# Designing a minibinder against prefoldin subunit 5

A lone cysteine sits on a helix of prefoldin subunit 5, with acidic and hydrophobic side chains around it. This helix and the neighbouring strands form the site for a 74-residue minibinder, followed here through a ranked series of variants. All structures and binding outcomes are computed predictions, and none has been measured experimentally.

Target sequence: MAQVNMAELSLPQLEVVKSQLDQEVEFLSTSIAQLKVVQNKYVEAKDCLNVLNKSNEGKELLVPLTSSMYVPGKLSDVNHVLIDVGTGYYVEKSADNARDFFKRKIDFLTKQMEKIQPALQEKHTMKQVVAEVLSQKIQQLAAVGASQVATTKA

Starting binder sequence: GSLRHVSVDLVGTPRQDPDDPDRYRALLAIRNGLGDVPLMVRARFDAAGLSEDEIRLEFRELAEQIAEILRAAQ

Backbone model:
């Protein structure tokens, strides 16, 4: 891509470039945040499954009926769970298959965020450059205007 | 991933286990403050002689016990 010399752009042209960079940064930042929210759901699901498998291995949970009567409650079939496959439909899977599914989703989302991160960093850097050039050009115009006013009064 | 804010809710109505008329089963959904975790678990409960309301209450108690286990696993 050809490098554009930012110092050669007019003030209105720089404002357009800045506005476009602002929009691109916002889009990329929002995209990463959305991917992280989705990834966190799969991380939490995997963590829940691991905790339940560990705590429920061979154990029976007692569930109180009344203060004078207790019936054993058992979290059954921890080896088979229902997973939302991304559409609101739940599909039954073994615990091992569910962990693999969550791991693959987590890994996929990590890779998607890694693809976006360099582009976001590049746009942030470009935005900083444009902001500096804008500031310098505004100061230059203010200095010229002050000099012209002083010359007229004199 | 923090599980400190998870809740567990009974989904729908508990059903009699087809293989054991004294046993009931239900689905429990796991949620956090932002919505559903994409995981449900099936729970069973030996409930001979209990009414539908008593069975539902026991599954809600079980759901809370599971939520406490998840929150404590930090």
């Amino acid at each position: 891509m050809a490098q554009v010399n930012m110092a050669e752009l007019s003030l209105p042209q720089l404002e357009v470039v800045k506005s476009q960079l602002d929009q691109e940064v916002e889009f990329l930042s929002t995209s990463i945040a959305q991917l992280k929210v989705v990834q966190n759901k799969y991380v939490e699901a995997k963590d829940c499954l691991n905790v339940l498998n560990k705590s429920n291995e061979g154990k029976e949970l007692l569930v109180p009926l009344t203060s004078s009567m207790y019936v054993p409650g058992k979290l059954s079939d921890v080896n088979h769970v229902l997973i939302d496959v991304g559409t609101g439909y739940y599909v039954e899977k073994s615990a091992d298959n569910a962990r693999d599914f969550f791991k693959r989703k987590i890994d996929f989302l990590t890779k998607q965020m890694e693809k976006i991160q360099p582009a976001l960093q590049e746009k942030h850097t470009m935005k900083q450059v444009v902001a500096e050039v804008l500031s310098q050009k505004i100061q230059q115009l203010a200095a010229v205007g002050a000099s012209q006013v002083a010359t007229t009064k004199a | 991933g923090s599980l400190r804010h998870v809740s567990v809710d009974l989904v729908g109505t508990p059903r009699q286990d087809p293989d054991d008329p004294d046993r009931y089963r239900a689905l429990l959904a796991i949620r956090n403050g932002l919505g559903d975790v994409p995981l449900m678990v099936r729970a069973r409960f030996d409930a001979a002689g209990l009414s539908e309301d008593e069975i539902r209450l026991e599954f809600r108690e079980l759901a809370e016990q599971i939520a406490e286990i998840l929150r404590a696993a930090q």

In the starting design, binder residues L3, I30, L39 and L70 gather around that cysteine, C48. The binder's third strand pairs with the target's backbone at K74 and L82, while its helix lies across the target's V51, L61, V63 and L75. Substitutions always refer to the binder. Each mutant is built on and compared with the current lead, initially the starting design.

## Around the cysteine and along the third strand

What happens with L3F/L70Q, which alters the binder's N-terminal loop and its helix? This mutant is predicted to bind far worse. In the current lead, L3 rests against the target's E44, D47 and C48, and L70 covers the target's C48, V51 and L52. The mutant cannot be placed reliably, so its contacts are unknown. A polar glutamine may suit that hydrophobic patch poorly, or phenylalanine may crowd it, but the two effects cannot be separated.

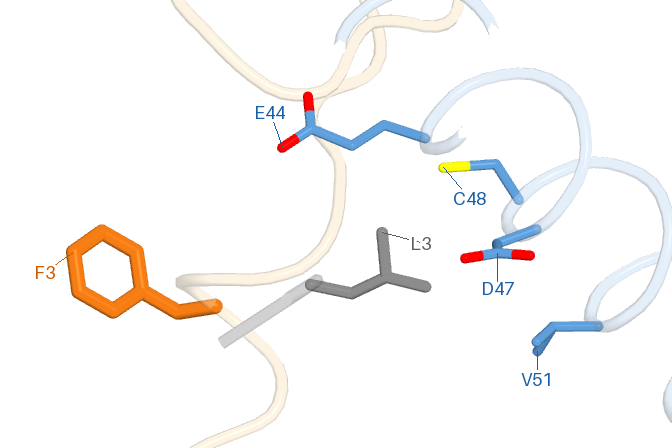
L3F laid onto the earlier design's pose, with the old side chain gray, the new one orange and target residues E44, D47, C48 and V51 blue. Each close-up shows one of several predicted models, with close polar atoms joined by dashes; the text follows the consensus of the predictions, so the two can differ.

How does L3N/M40Y fare, pairing the same loop position with one in the third strand? It ranks far worse, with no dependable pose. Binder M40 ordinarily shares a backbone hydrogen bond with target L82 and leans on target Y90. Tyrosine might be too rigid for that space, and asparagine might give up leucine's nonpolar cover of target C48. Either could be responsible.

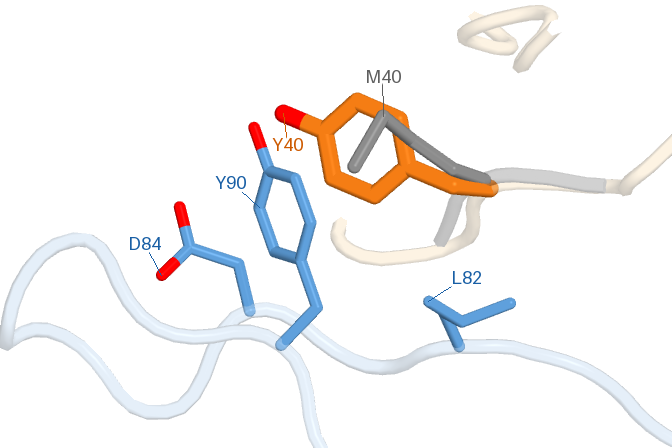
M40Y beside target residues L82, D84 and Y90.

## Facing the target's strands

What does E58V do in the binder's helix? The modelled interface improves, and this mutant becomes the current lead. Glutamate touched target V63, whereas valine reaches both V63 and V71. Binder E61 also settles against V63, although binder L27 leaves target L82. The likely lesson is that a patch made of valines prefers a hydrocarbon neighbour to a carboxylate, which is costly to take out of water.

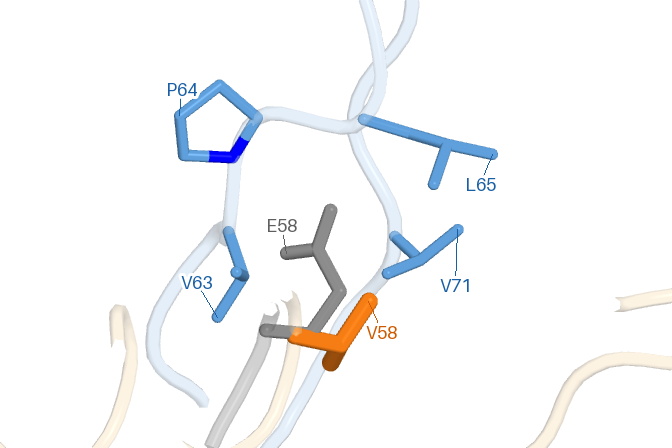
E58V with target residues V63, P64, L65 and V71.

And A43D, in the third strand? It is expected to reduce affinity sharply. Alanine only grazed the target's K74, L75 and S76, while aspartate forms a hydrogen bond to the S76 backbone. Contacts shift elsewhere too, including the loss of a hydrogen bond from the backbone of binder V37 to target Y90. The new bond probably cannot repay the cost of fitting a larger, charged group beside the paired strands.

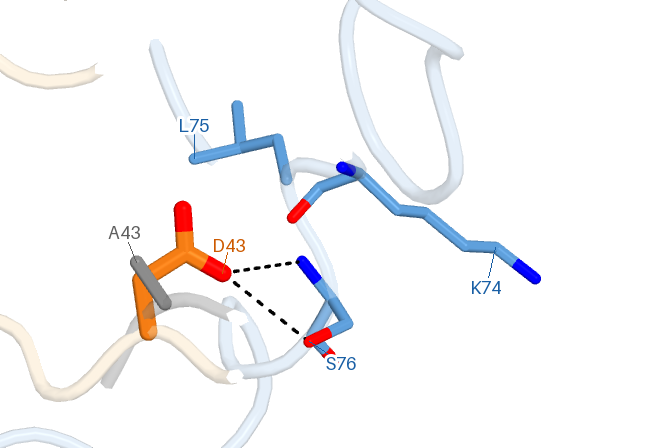
A43D next to target residues K74, L75 and S76.

What follows from V58Y/Q65V, both in the helix? Predicted binding is about the same, and the current lead stays. Tyrosine keeps target V63 and trades V71 for L65 and G73. At position 65, valine gives up glutamine's packing on target L61 and its hydrogen bond to the L62 backbone, scarcely reaching the surface. A gain might offset a loss here, or both substitutions might matter little.

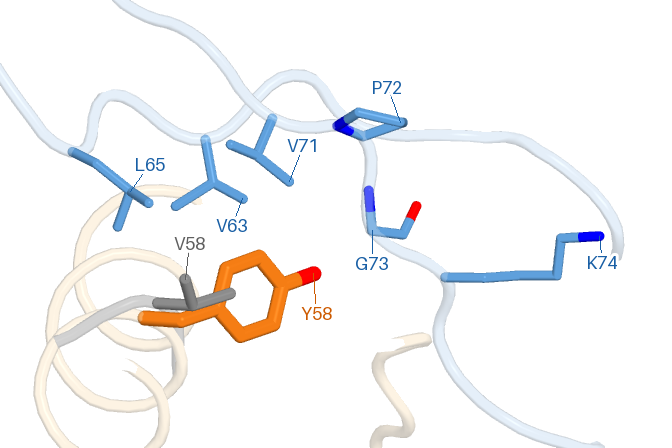
V58Y among target residues V63, L65, V71 and G73.

Does I66V, which shortens a helix side chain by one carbon, make a difference? The ranking hardly moves, so isoleucine is retained. Both residues sit against target L75, which suggests that the extra carbon adds little to this contact.

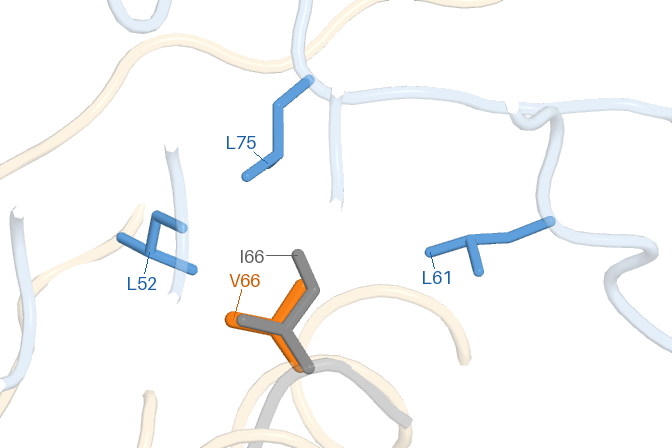
I66V near target residues L52, L61 and L75.

## The third strand and the early helix

What comes of P38L/E61R, one substitution in the third strand and one in the helix? The pair is predicted to bind better and is carried forward. Proline touched target A45 and made a backbone hydrogen bond with D84; leucine loses that bond but spreads over the target's K41, E44 and A45. At position 61, glutamate lay against the target's V63 and P64, whereas arginine keeps P64 and hydrogen-bonds to the backbone of P64 and L65.

Arginine can donate hydrogen bonds to backbone carbonyls, which a carboxylate cannot, and leucine offers a broader nonpolar surface than proline. Both are plausible contributors, but neither is tested alone.

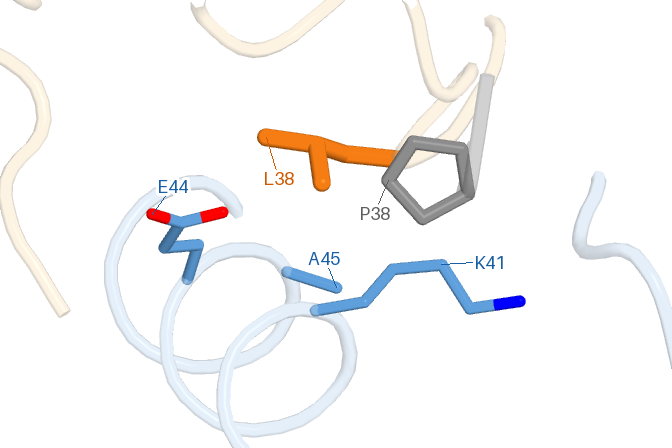
P38L with target residues K41, E44 and A45.

Further along the strand, what is the effect of F45V? It is expected to enhance affinity, and it joins the current lead. By this stage the phenylalanine only skims the target's V71, P72 and G73. Valine sits directly on G73, and the neighbouring binder residue D46 gains a backbone hydrogen bond with target P72, despite coming near the like-charged E60. Binder R42 adds a hydrogen bond to target S76. Valine favors strand geometry, so it may let the two backbones pair more fully.

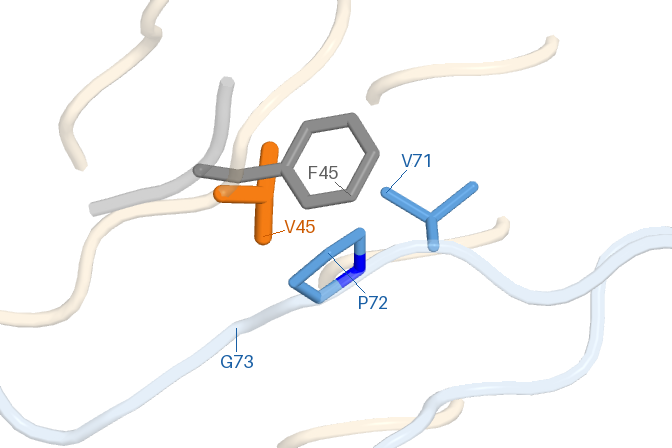
F45V opposite target residues V71, P72 and G73.

How does the same strand respond to L39D? The modelled interface deteriorates severely, leaving no trustworthy pose. The leucine was nestled against the target's C48 and L49. Aspartate would remove that packing and put a charge into largely hydrophobic surroundings, which is the likeliest reason for the drop.

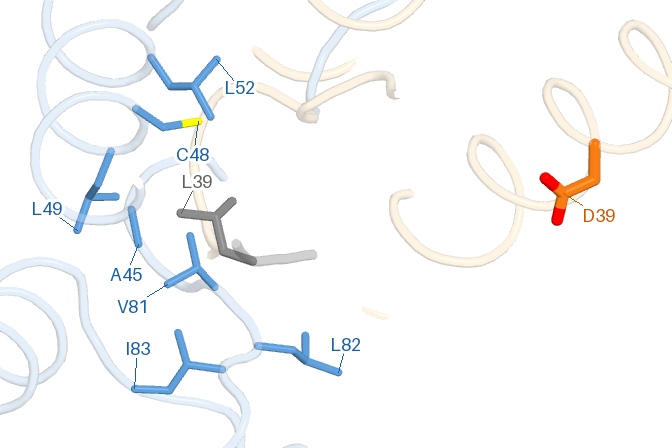
L39D laid onto the earlier design's pose, with target residues including A45, C48, L49 and V81.

What about E54V, early in the helix? This mutant ranks level with the current lead and is set aside. Glutamate and valine both touch target L65, and no other contact changes. Unlike the same substitution at position 58, it reaches no additional partner, so glutamate's own carbon chain may already supply what this spot can use.

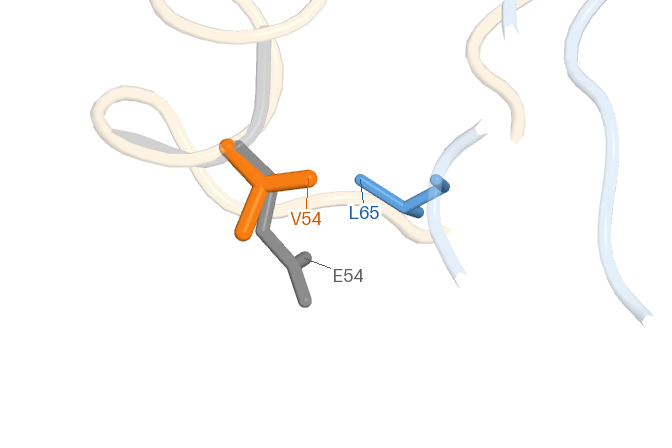
E54V beside target residue L65.

## The loops, the late helix and the paired backbones

What does the N-terminal loop make of L3W? Expected affinity is essentially unchanged, and leucine stays. Tryptophan preserves the contacts with the target's E44, D47 and C48 and adds V51, while binder I30 reaches target L52. Extra contact, then, need not raise the ranking. The tolerance for a large ring also hints that L70Q was the more damaging half of L3F/L70Q, without proving it.

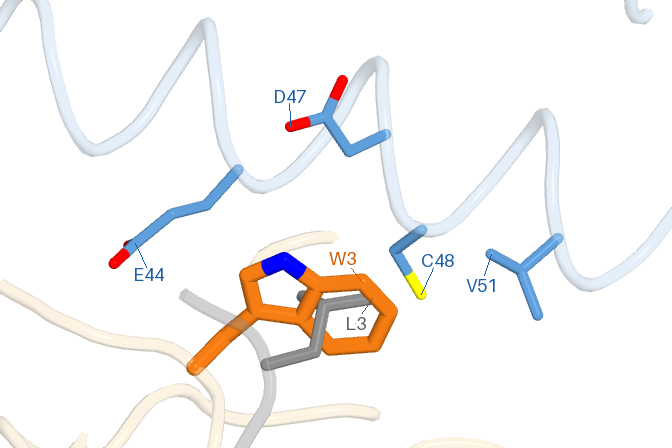
L3W with target residues E44, D47, C48 and V51.

Where does S2R/Q65W land, with changes in that loop and in the helix? It ranks about the same and is not kept. Serine hardly reached target E44, whereas arginine lies along V43 and E44 and forms a salt bridge with D47. Tryptophan covers the target's L61, L62 and V63 but loses glutamine's hydrogen bond to the L62 backbone. The added contacts do not explain the flat result, though salt bridges exposed to water often contribute little.

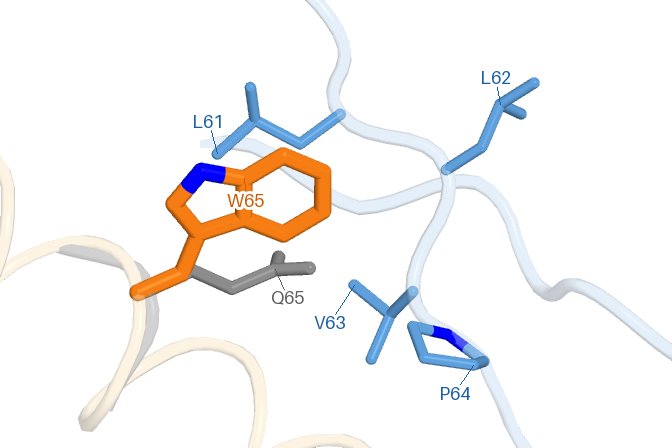
Q65W alongside target residues L61, L62, V63 and P64.

What should we expect from R44E/A73G, a charge reversal in the third strand with a trimmed residue at the helix end? Predicted binding holds steady, and the current lead stands. Glutamate removes the like-charge pairing with target K74, keeps the backbone bond to it and hydrogen-bonds to target S76. Glycine largely loses alanine's contact with target V51, and binder I30 and L39 slip away from target C48. These effects may cancel, or each may be small.

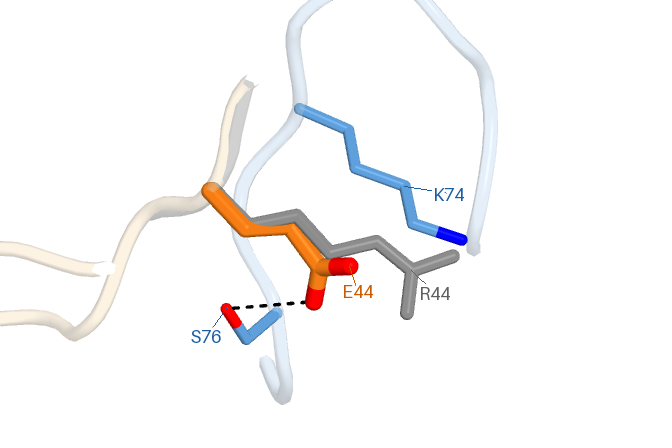
R44E with target residues K74 and S76.

How does L3V/Q65M compare, again combining loop and helix? The modelled interface is neither better nor worse, so neither substitution is adopted. Valine retains only C48 of leucine's target partners. Methionine keeps target V63 and exchanges the hydrogen bond to L62 for packing on L61. Meanwhile binder L39 shifts from the target's C48 and L49 to A45 and V81. Positions 3 and 65 appear able to accept several side chains.

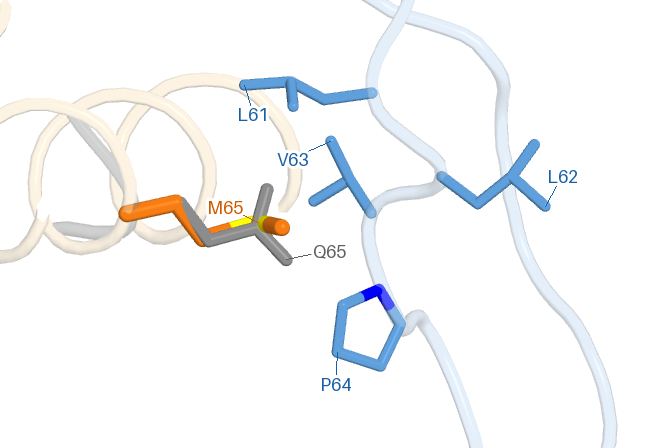
Q65M near target residues L61, L62, V63 and P64.

What happens when R44W puts an aromatic ring on the third strand? There is no appreciable change in predicted affinity, and arginine remains. Tryptophan maintains the backbone bond with target K74 and the packing on K74 and S76. Since the like charge disappears without a net benefit, that repulsion is probably minor.

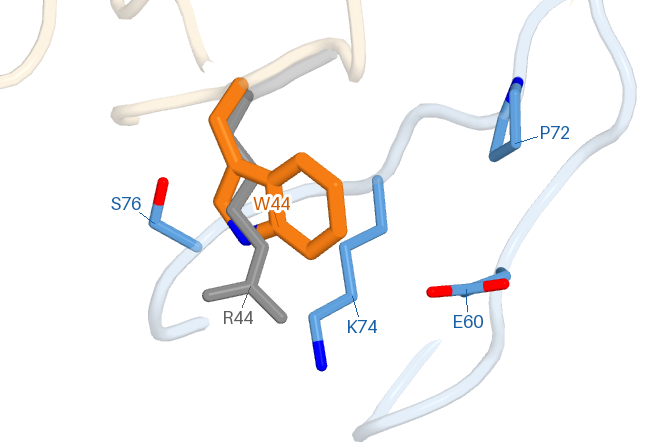
R44W among target residues E60, P72, K74 and S76.

And V37D/R44V, which changes that strand and the loop leading into it? The mutant ranks alongside the current lead and does not replace it. Aspartate keeps valine's contact with target Y90 and adds a hydrogen bond to it. Valine at position 44 still touches the target's K74 and S76 and preserves the backbone bond. Every residue tried there makes this bond, suggesting that the main chain matters more than the side chain.

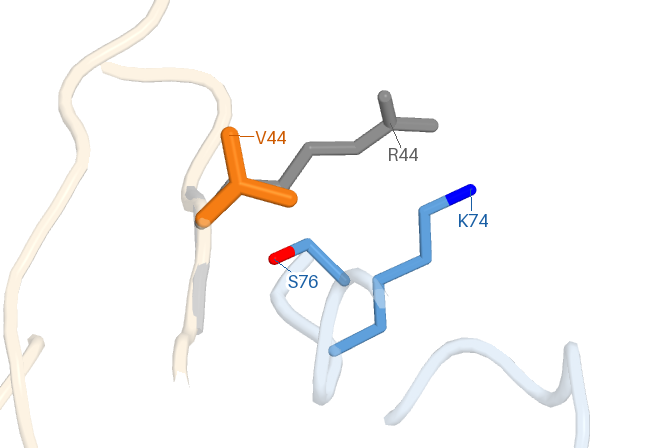
R44V beside target residues K74 and S76.

## The whole interface

The best design of the series carries P38L/F45V/E58V/E61R and is predicted to bind far better than the start.

Its sequence: GSLRHVSVDLVGTPRQDPDDPDRYRALLAIRNGLGDVLLMVRARVDAAGLSEDEIRLVFRRLAEQIAEILRAAQ

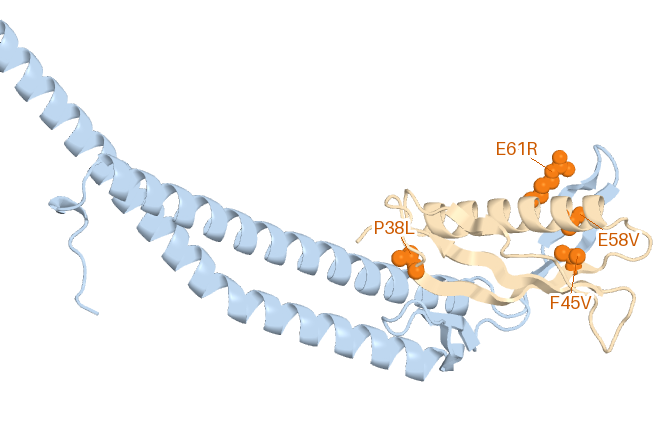
The whole final complex, with the target pale blue, the binder pale orange and the side chains that differ from the start as orange spheres.

So what does this target want from a binder? The predictions favor a strand whose positions 40, 42, 44 and 46 pair with the target's backbone at L82, S76, K74 and P72, with a compact valine at position 45 and alanine retained at 43. Around target C48 they favor hydrophobic side chains, most clearly binder L39 and probably L70. On the binder's helix they favor a nonpolar residue at 58, facing the target's V63 and V71. Leucine at 38 and arginine at 61 are favored as a pair, one packing on the target's helix and the other bonding to the backbone at P64 and L65.

Binder positions 3, 37, 44, 54, 65 and 66 accept some variation without a predicted gain. The changes to avoid are aspartate at 39 or 43 and the combinations L3F/L70Q and L3N/M40Y. Added bulk at the tolerant positions appears to offer little once the strand is paired and the hydrophobic patches are covered.